Substitutions in a minibinder directed at a plant ubiquitin-like domain

The binder covered a largely hydrophobic surface, built from strands and neighboring loops and edged with charged side chains, on a ubiquitin-like domain-containing protein from Pentapetalae. Binding was never measured, and all structures and outcomes described here were computed.

Target sequence: MCNAMKVVVQNLTGTLFYIQVDNDATVEDLKKEIEAQQKLPCDRLILALHVDYRPLKKIEEEKASLIDCGVQDGSHLYLFFNPIDDDFKDHFMLTWPDFHLD

Starting binder, 85 residues: EPPKEYYDIYVERENKDGTETILEIELSPNEIIAYRFIFKDNILIGESEVTIDELKKMFGGLSDEELVEKLKKLAKKQGIIFILQ

The two are predicted to dock like this:
């Protein structure tokens, strides 16, 4: 059995790339590899995945192994980013329409 | 044709009902595309495109030119750049 897995990482708007990591890699390890390969800031990466046919869920624990989070060879991981702090919250304190399910 | 670059801009708001909104804005030289993602307990429960008019309203009723300048400032601050394939 191979000691590595290859995962697909994409944003929801279409950019996609592949990352290979050791099977015992943690979420933190994957984020560092994404930074090394794609030059994206690893300290701001948010990763999410589908487990089976369930809705997309963010992965919270940096120190968790990818396998314990349900990641396996061929998994699709979706990325988002934390915004850079504080000034933006003041600018986005405006009242805007909340999500409406019409 | 040269590769098209875009900045990927993220804004996060915790809503009063306990859900979280992530607003993702893609800024390129010729277009602005924005999406709203709603999470409850880290689970994605809603996703929709945000129109330019909605974006202007979110920033307090900006003109097109003011919106572009605001987004350029945010993009420089966040520094996330993607190349469209």
């Amino acid at each position: 059995m191979c000691n590595a897995m290859k995962v697909v990482v994409q944003n929801l708007t279409g950019t996609l790339f592949y990352i290979q990591v050791d099977n015992d890699a943690t979420v933190e390890d994957l984020k560092k590899e994404i930074e090394a390969q794609q030059k994206l800031p690893c300290d701001r990466l948010i990763l999410a995945l589908h487990v089976d046919y369930r809705p997309l869920k963010k992965i919270e624990e940096e120190k968790a192994s990818l396998i314990d989070c349900g990641v396996q060879d061929g998994s699709h991981l979706y990325l988002f980013f934390n915004p850079i702090d504080d000034d933006f919250k003041d600018h986005f304190m405006l009242t805007w329409p909340d999500f409406h399910l019409d | 044709e040269p590769p098209k670059e875009y900045y990927d801009i993220y804004v996060e708001r915790e809503n009063k009902d306990g859900t979280e909104t992530i607003l993702e804005i893609e800024l390129s030289p010729n277009e602005i595309i924005a999406y709203r993602f709603i999470f409850k307990d880290n689970i994605l429960i809603g996703e929709s495109e945000v129109t330019i008019d909605e974006l202007k309203k979110m920033f307090g009723g900006l003109s097109d030119e003011e919106l572009v300048e605001k987004l350029k400032k945010l993009a420089k601050k966040q520094g996330i750049i993607f190349i469209l394939q």

In the starting model, binder Tyr10, Ile22, Phe37 and Phe39 gathered around target Phe80, while binder Tyr10, Ile80 and Phe82 met target Phe81. Binder Asn42 and Leu44 formed backbone hydrogen bonds with target Lys58 and Leu56, respectively. Each mutant was made from, and compared with, the best design so far, called the template.

Val11Phe left predicted affinity essentially unchanged. In the binder's first strand, valine had rested against target Phe92, whereas phenylalanine lay against target Trp96. The larger side chain apparently traded one aromatic partner for another, and it was not retained.

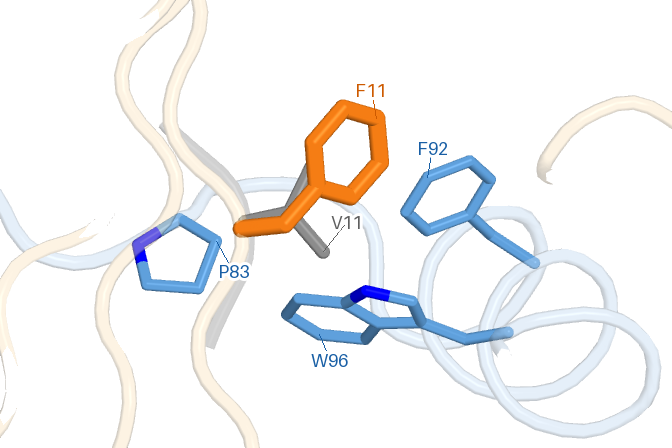
Val11Phe with target Pro83, Phe92 and Trp96, showing the old side chain in gray, the new one in orange and target residues in blue. These views use one predicted model apiece and draw its polar contacts as dashes; the text counts only contacts that most of the models share.

Glu12Ile + Ile80Val was predicted to have little effect on the complex. Isoleucine in the first strand kept the glutamate's contact with target Pro83, and valine in the fifth strand still reached target Phe81. Elsewhere, binder Gln78 picked up target Pro83 while binder Tyr35 lost target Thr13. The template stayed the same.

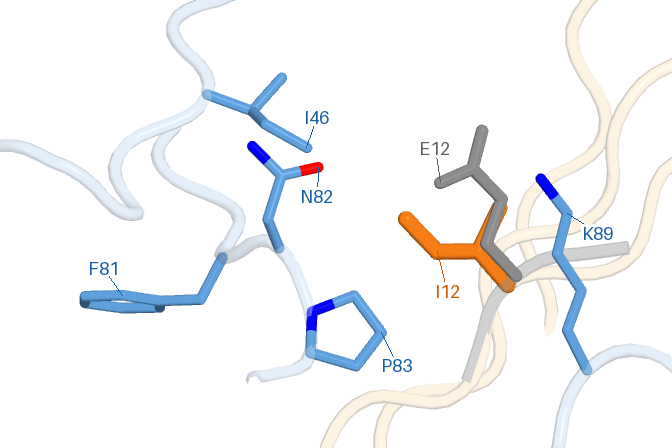
Glu12Ile beside target Phe81, Asn82 and Pro83.

With Ser48Arg, predicted affinity held steady. The serine, in the fourth strand, had no lasting target contact, but arginine formed a salt bridge with Asp102 at the end of the target chain, as did binder Arg36. Exposed ion pairs often barely repay the cost of shedding water and ordering long side chains, which may explain why this mutant did not displace the template.

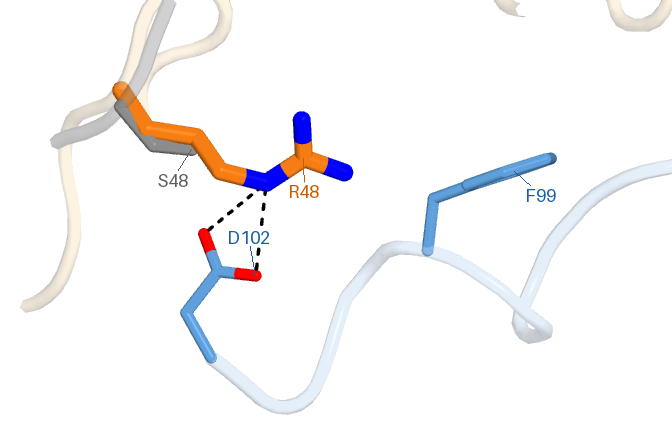
Ser48Arg with target Phe99 and Asp102.

Lys77Ala was predicted to destabilize the complex and was set aside. The lysine, in the second helix, had only grazed target Ile84, Asp87 and Phe88. The mutant could not be placed reliably on the target, and those faint contacts did not readily explain the loss.

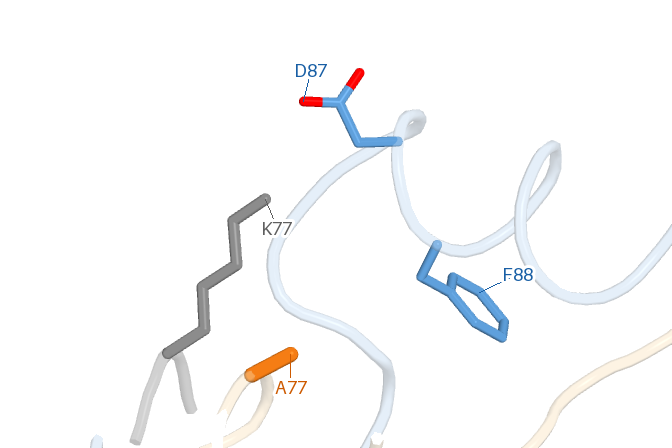
Lys77Ala near target Asp87 and Phe88.

Arg13Lys made no appreciable difference to predicted affinity and was not adopted. Like arginine, lysine at this first-strand position lay against target Trp96 and paired with target Asp98, and it also touched target Met93. A long side chain with a positive tip seemed to serve in either form.

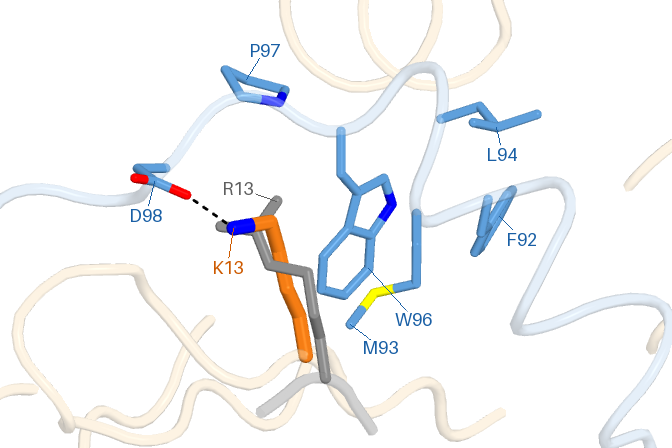
Arg13Lys among target Met93, Trp96 and Asp98.

Predicted affinity fell with Ile80Pro, so isoleucine stayed. Proline gave up the contact with target Phe81, nearby binder Phe82 lost target Thr15 and Leu40, and binder Tyr6 lost its hydrogen bond to target Asn11. Proline lacks an amide hydrogen and fits poorly in most strands, so it may have distorted the fifth strand and shifted the binder.

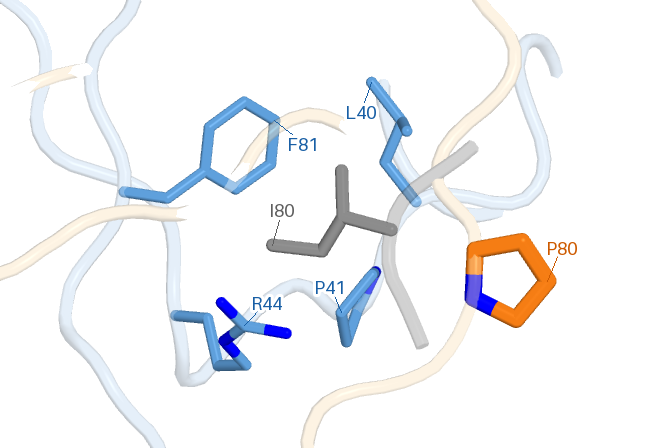
Ile80Pro with target Leu40, Pro41, Arg44 and Phe81.

Glu12Ser + Ile80Leu neither raised nor lowered predicted affinity noticeably, and the template was unchanged. Serine still touched target Pro83, while leucine kept target Phe81 and added target Pro41. Position 80 thus appeared to accept several aliphatic side chains.

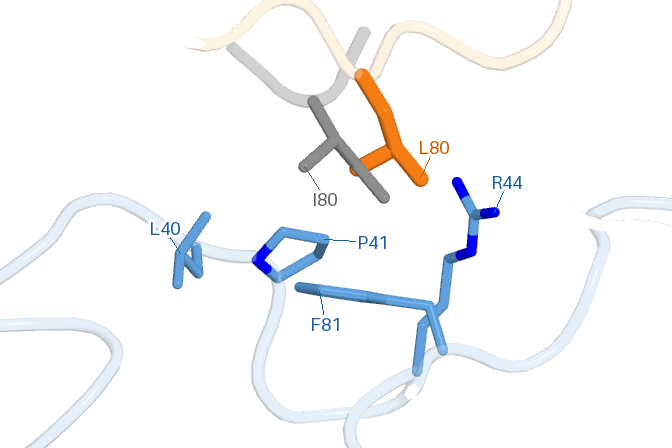
Ile80Leu with target Leu40, Pro41, Arg44 and Phe81.

Leu23Phe + Phe82Ile was predicted to destabilize the complex and was dropped. In the second strand, phenylalanine kept the leucine's contact with target Trp96. In the fifth, isoleucine merely brushed target Leu16, where the original ring had engaged target Thr15, Leu40 and Phe81. That lost packing was a plausible cause, although neither substitution was tested alone.

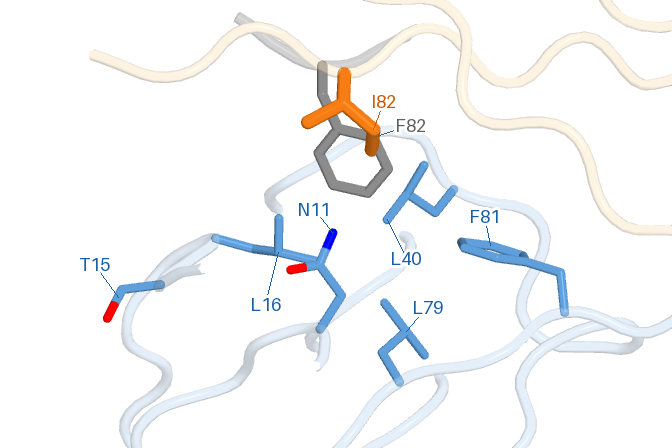
Phe82Ile facing target Thr15, Leu16, Leu40 and Phe81.

For Lys57Met, predicted affinity fell, and the template was kept. Neither side chain at this position in the first helix made a persistent contact with the target. Binder Phe82 lost touch with target Thr15, but the contacts offered no clear explanation.

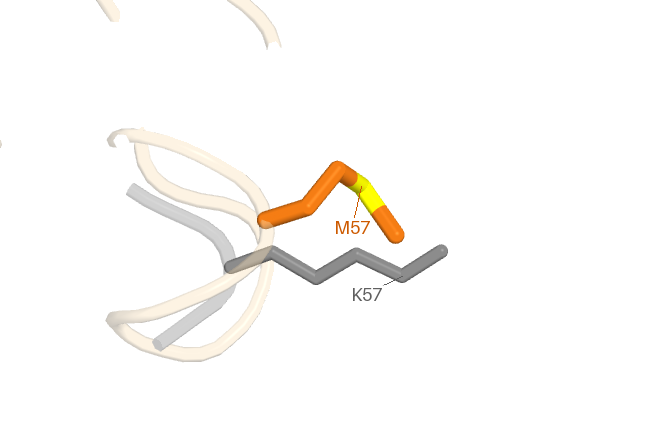
Lys57Met, with no target residue near enough to be drawn.

Glu24Leu + Phe39Met was predicted to destabilize the complex severely and was discarded. Binder Glu24, in the second strand, had only skimmed target Thr13, whereas binder Phe39, in the third, had lain against target Lys58 and Phe80. No dependable arrangement emerged for the mutant. The missing ring was the likelier cause, but the pair could not establish this.

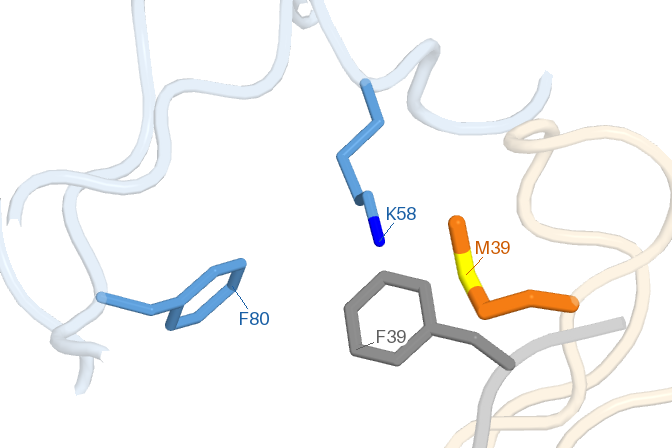
Phe39Met beside target Lys58 and Phe80.

With Phe39Ala alone, predicted affinity fell sharply, and phenylalanine was retained. The binder's position on the target again became uncertain. A methyl group presumably could not replace a ring that spanned target Phe80 and the long side chain of target Lys58, suggesting that this position anchored the interface.

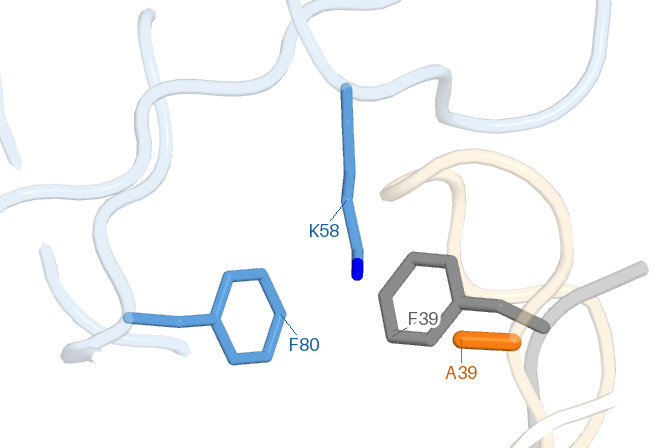
Phe39Ala, overlaid on the template's pose, with target Lys58 and Phe80.

Gln78Met was predicted to destabilize the complex and was not carried forward. The glutamine, in the second helix, had made a backbone hydrogen bond to target Arg44 and rested against target Ile84 and Phe88. Methionine could in principle have done both, but the mutant yielded no reliable model of the complex, leaving the cause unresolved.

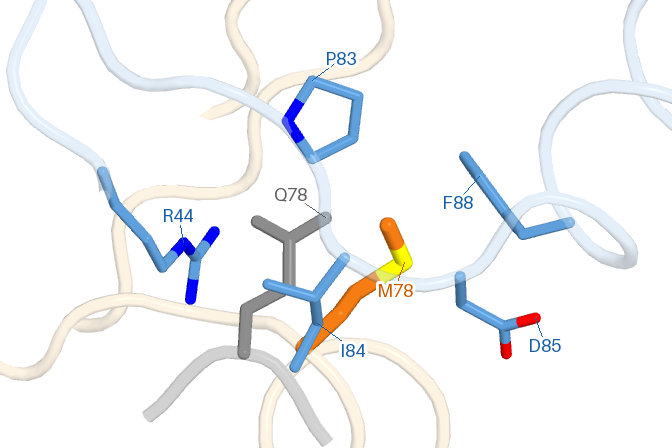
Gln78Met with target Arg44, Pro83, Ile84 and Phe88.

Predicted affinity rose with Glu26Ala, which became the template. The second-strand glutamate had lain against target Thr13 and hydrogen-bonded to it, whereas alanine scarcely reached it. Meanwhile, binder Asp8 gained a hydrogen bond to target Asn11, and binder Val11 gained target Phe88 and Trp96. The carboxylate may have cost more to shield from water than its hydrogen bond returned, and its removal may have let the binder settle differently.

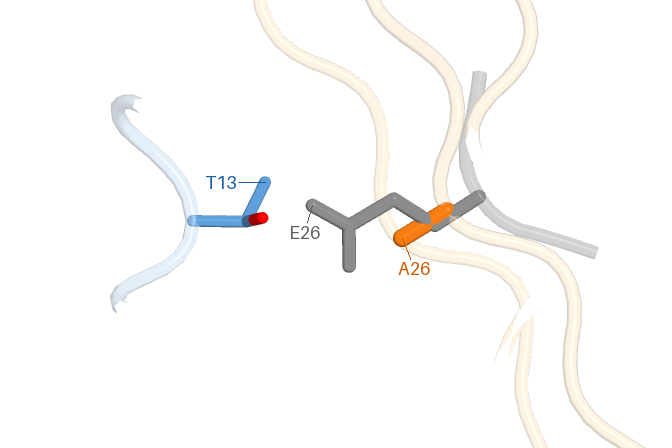
Glu26Ala next to target Thr13.

Glu12Ile, now made singly on the Ala26 template, was predicted to stabilize the complex and was carried forward. Both side chains touched target Pro83, but isoleucine plausibly suited that nonpolar ring better, and it also favors strands. Binder Gln78 gained target Pro83, and binder Glu24 shifted from target Thr13 to Leu12. The earlier neutral result with this substitution could have reflected either the accompanying Ile80Val or the presence of Glu26.

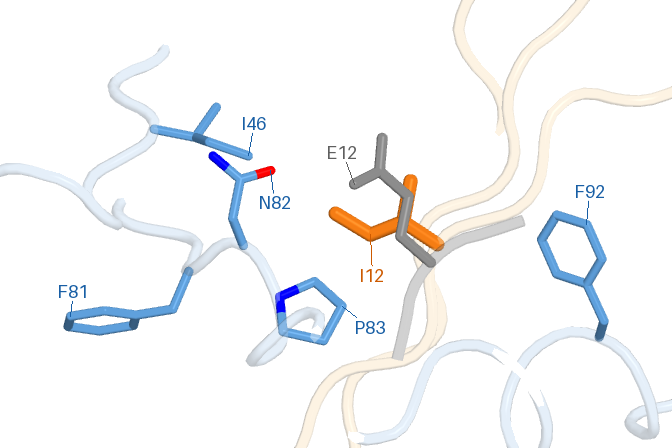
Glu12Ile with target Phe81, Asn82, Pro83 and Phe92.

Gln78Phe + Phe82Trp lowered predicted affinity, and the template stood. Phenylalanine at 78 preserved the backbone hydrogen bond to target Arg44 but lost target Pro83. Tryptophan at 82 kept target Leu16, Leu40 and Phe81 and added target Leu79. Either the lost contact or the extra bulk could have been responsible, as the two substitutions were not separated.

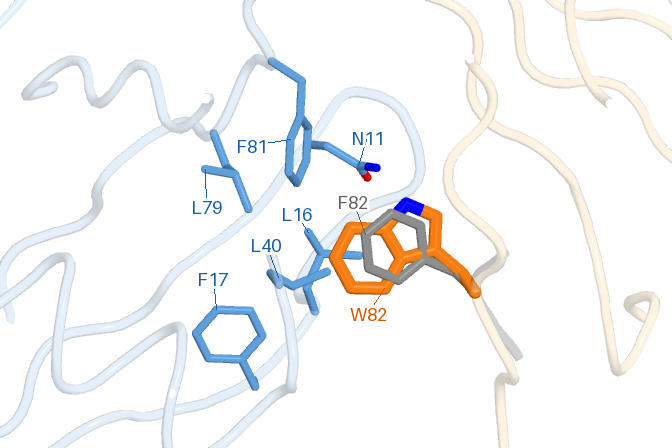
Phe82Trp, with the template overlaid on the mutant's pose, among target Leu16, Leu40, Leu79 and Phe81.

Lys77Arg + Leu84Gln raised predicted affinity and became the template. Binder Lys77 had by then formed a salt bridge with target Asp87, whereas arginine only grazed target Ile84. At binder position 84, in the fifth strand, leucine and glutamine alike made marginal contact with target Thr13. Binder Ala26 gained target Leu12, but the contacts did not clearly account for the improvement, and neither substitution could be credited alone.

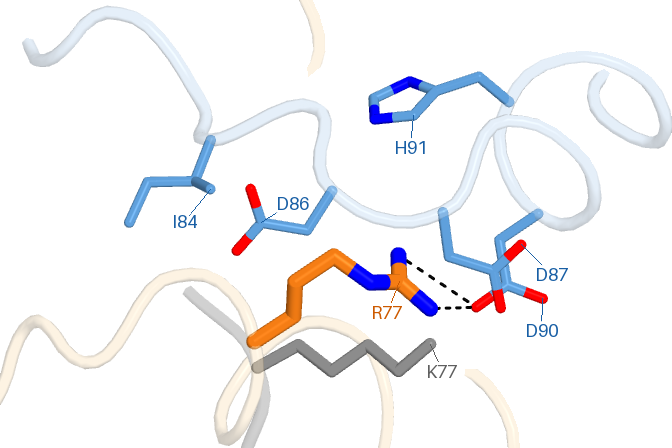
Lys77Arg near target Ile84, Asp86 and Asp87.

The best design overall carried Glu12Ile + Glu26Ala + Lys77Arg + Leu84Gln. Its predicted affinity was far above that of the starting binder, and its interface was modelled with confidence.

Final binder: EPPKEYYDIYVIRENKDGTETILEIALSPNEIIAYRFIFKDNILIGESEVTIDELKKMFGGLSDEELVEKLKKLAKRQGIIFIQQ

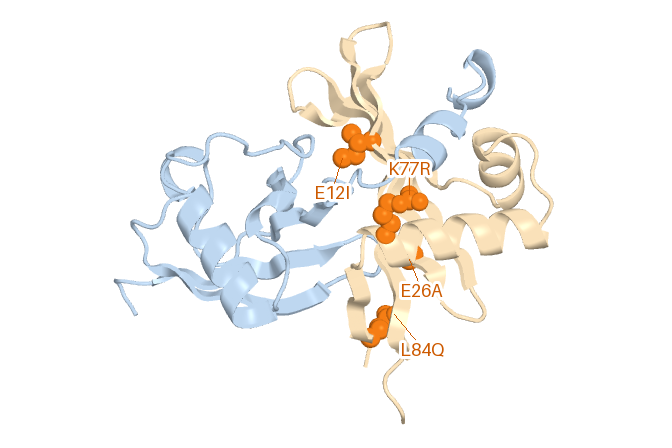
The final complex, with the target in pale blue, the binder in pale orange and the side chains that differ from the start as orange spheres.

Taken together, the predictions favored a hydrophobic, largely aromatic face over target Phe80 and Phe81, supplied by binder Tyr10, Ile22, Phe37, Phe39, Ile80 and Phe82. The evidence was strongest for the ring at 39. Position 80 accepted isoleucine, valine or leucine, while both replacements of Phe82 fared worse, though only in double mutants. Around this core, binder Asn42 and Leu44 paired with the target backbone, and binder Val11, Arg13, Thr21, Leu23 and Met58 surrounded target Trp96. The predictions also favored nonpolar residues over glutamate at two sites, isoleucine at 12 against target Pro83 and alanine at 26 beside target Leu12 and Thr13, along with a long basic side chain at 77 and glutamine at 78. They argued against removing the ring at 39, placing proline at 80, shortening 77 to alanine or putting methionine at 57 or 78, and they showed no benefit from added salt bridges to the end of the target chain.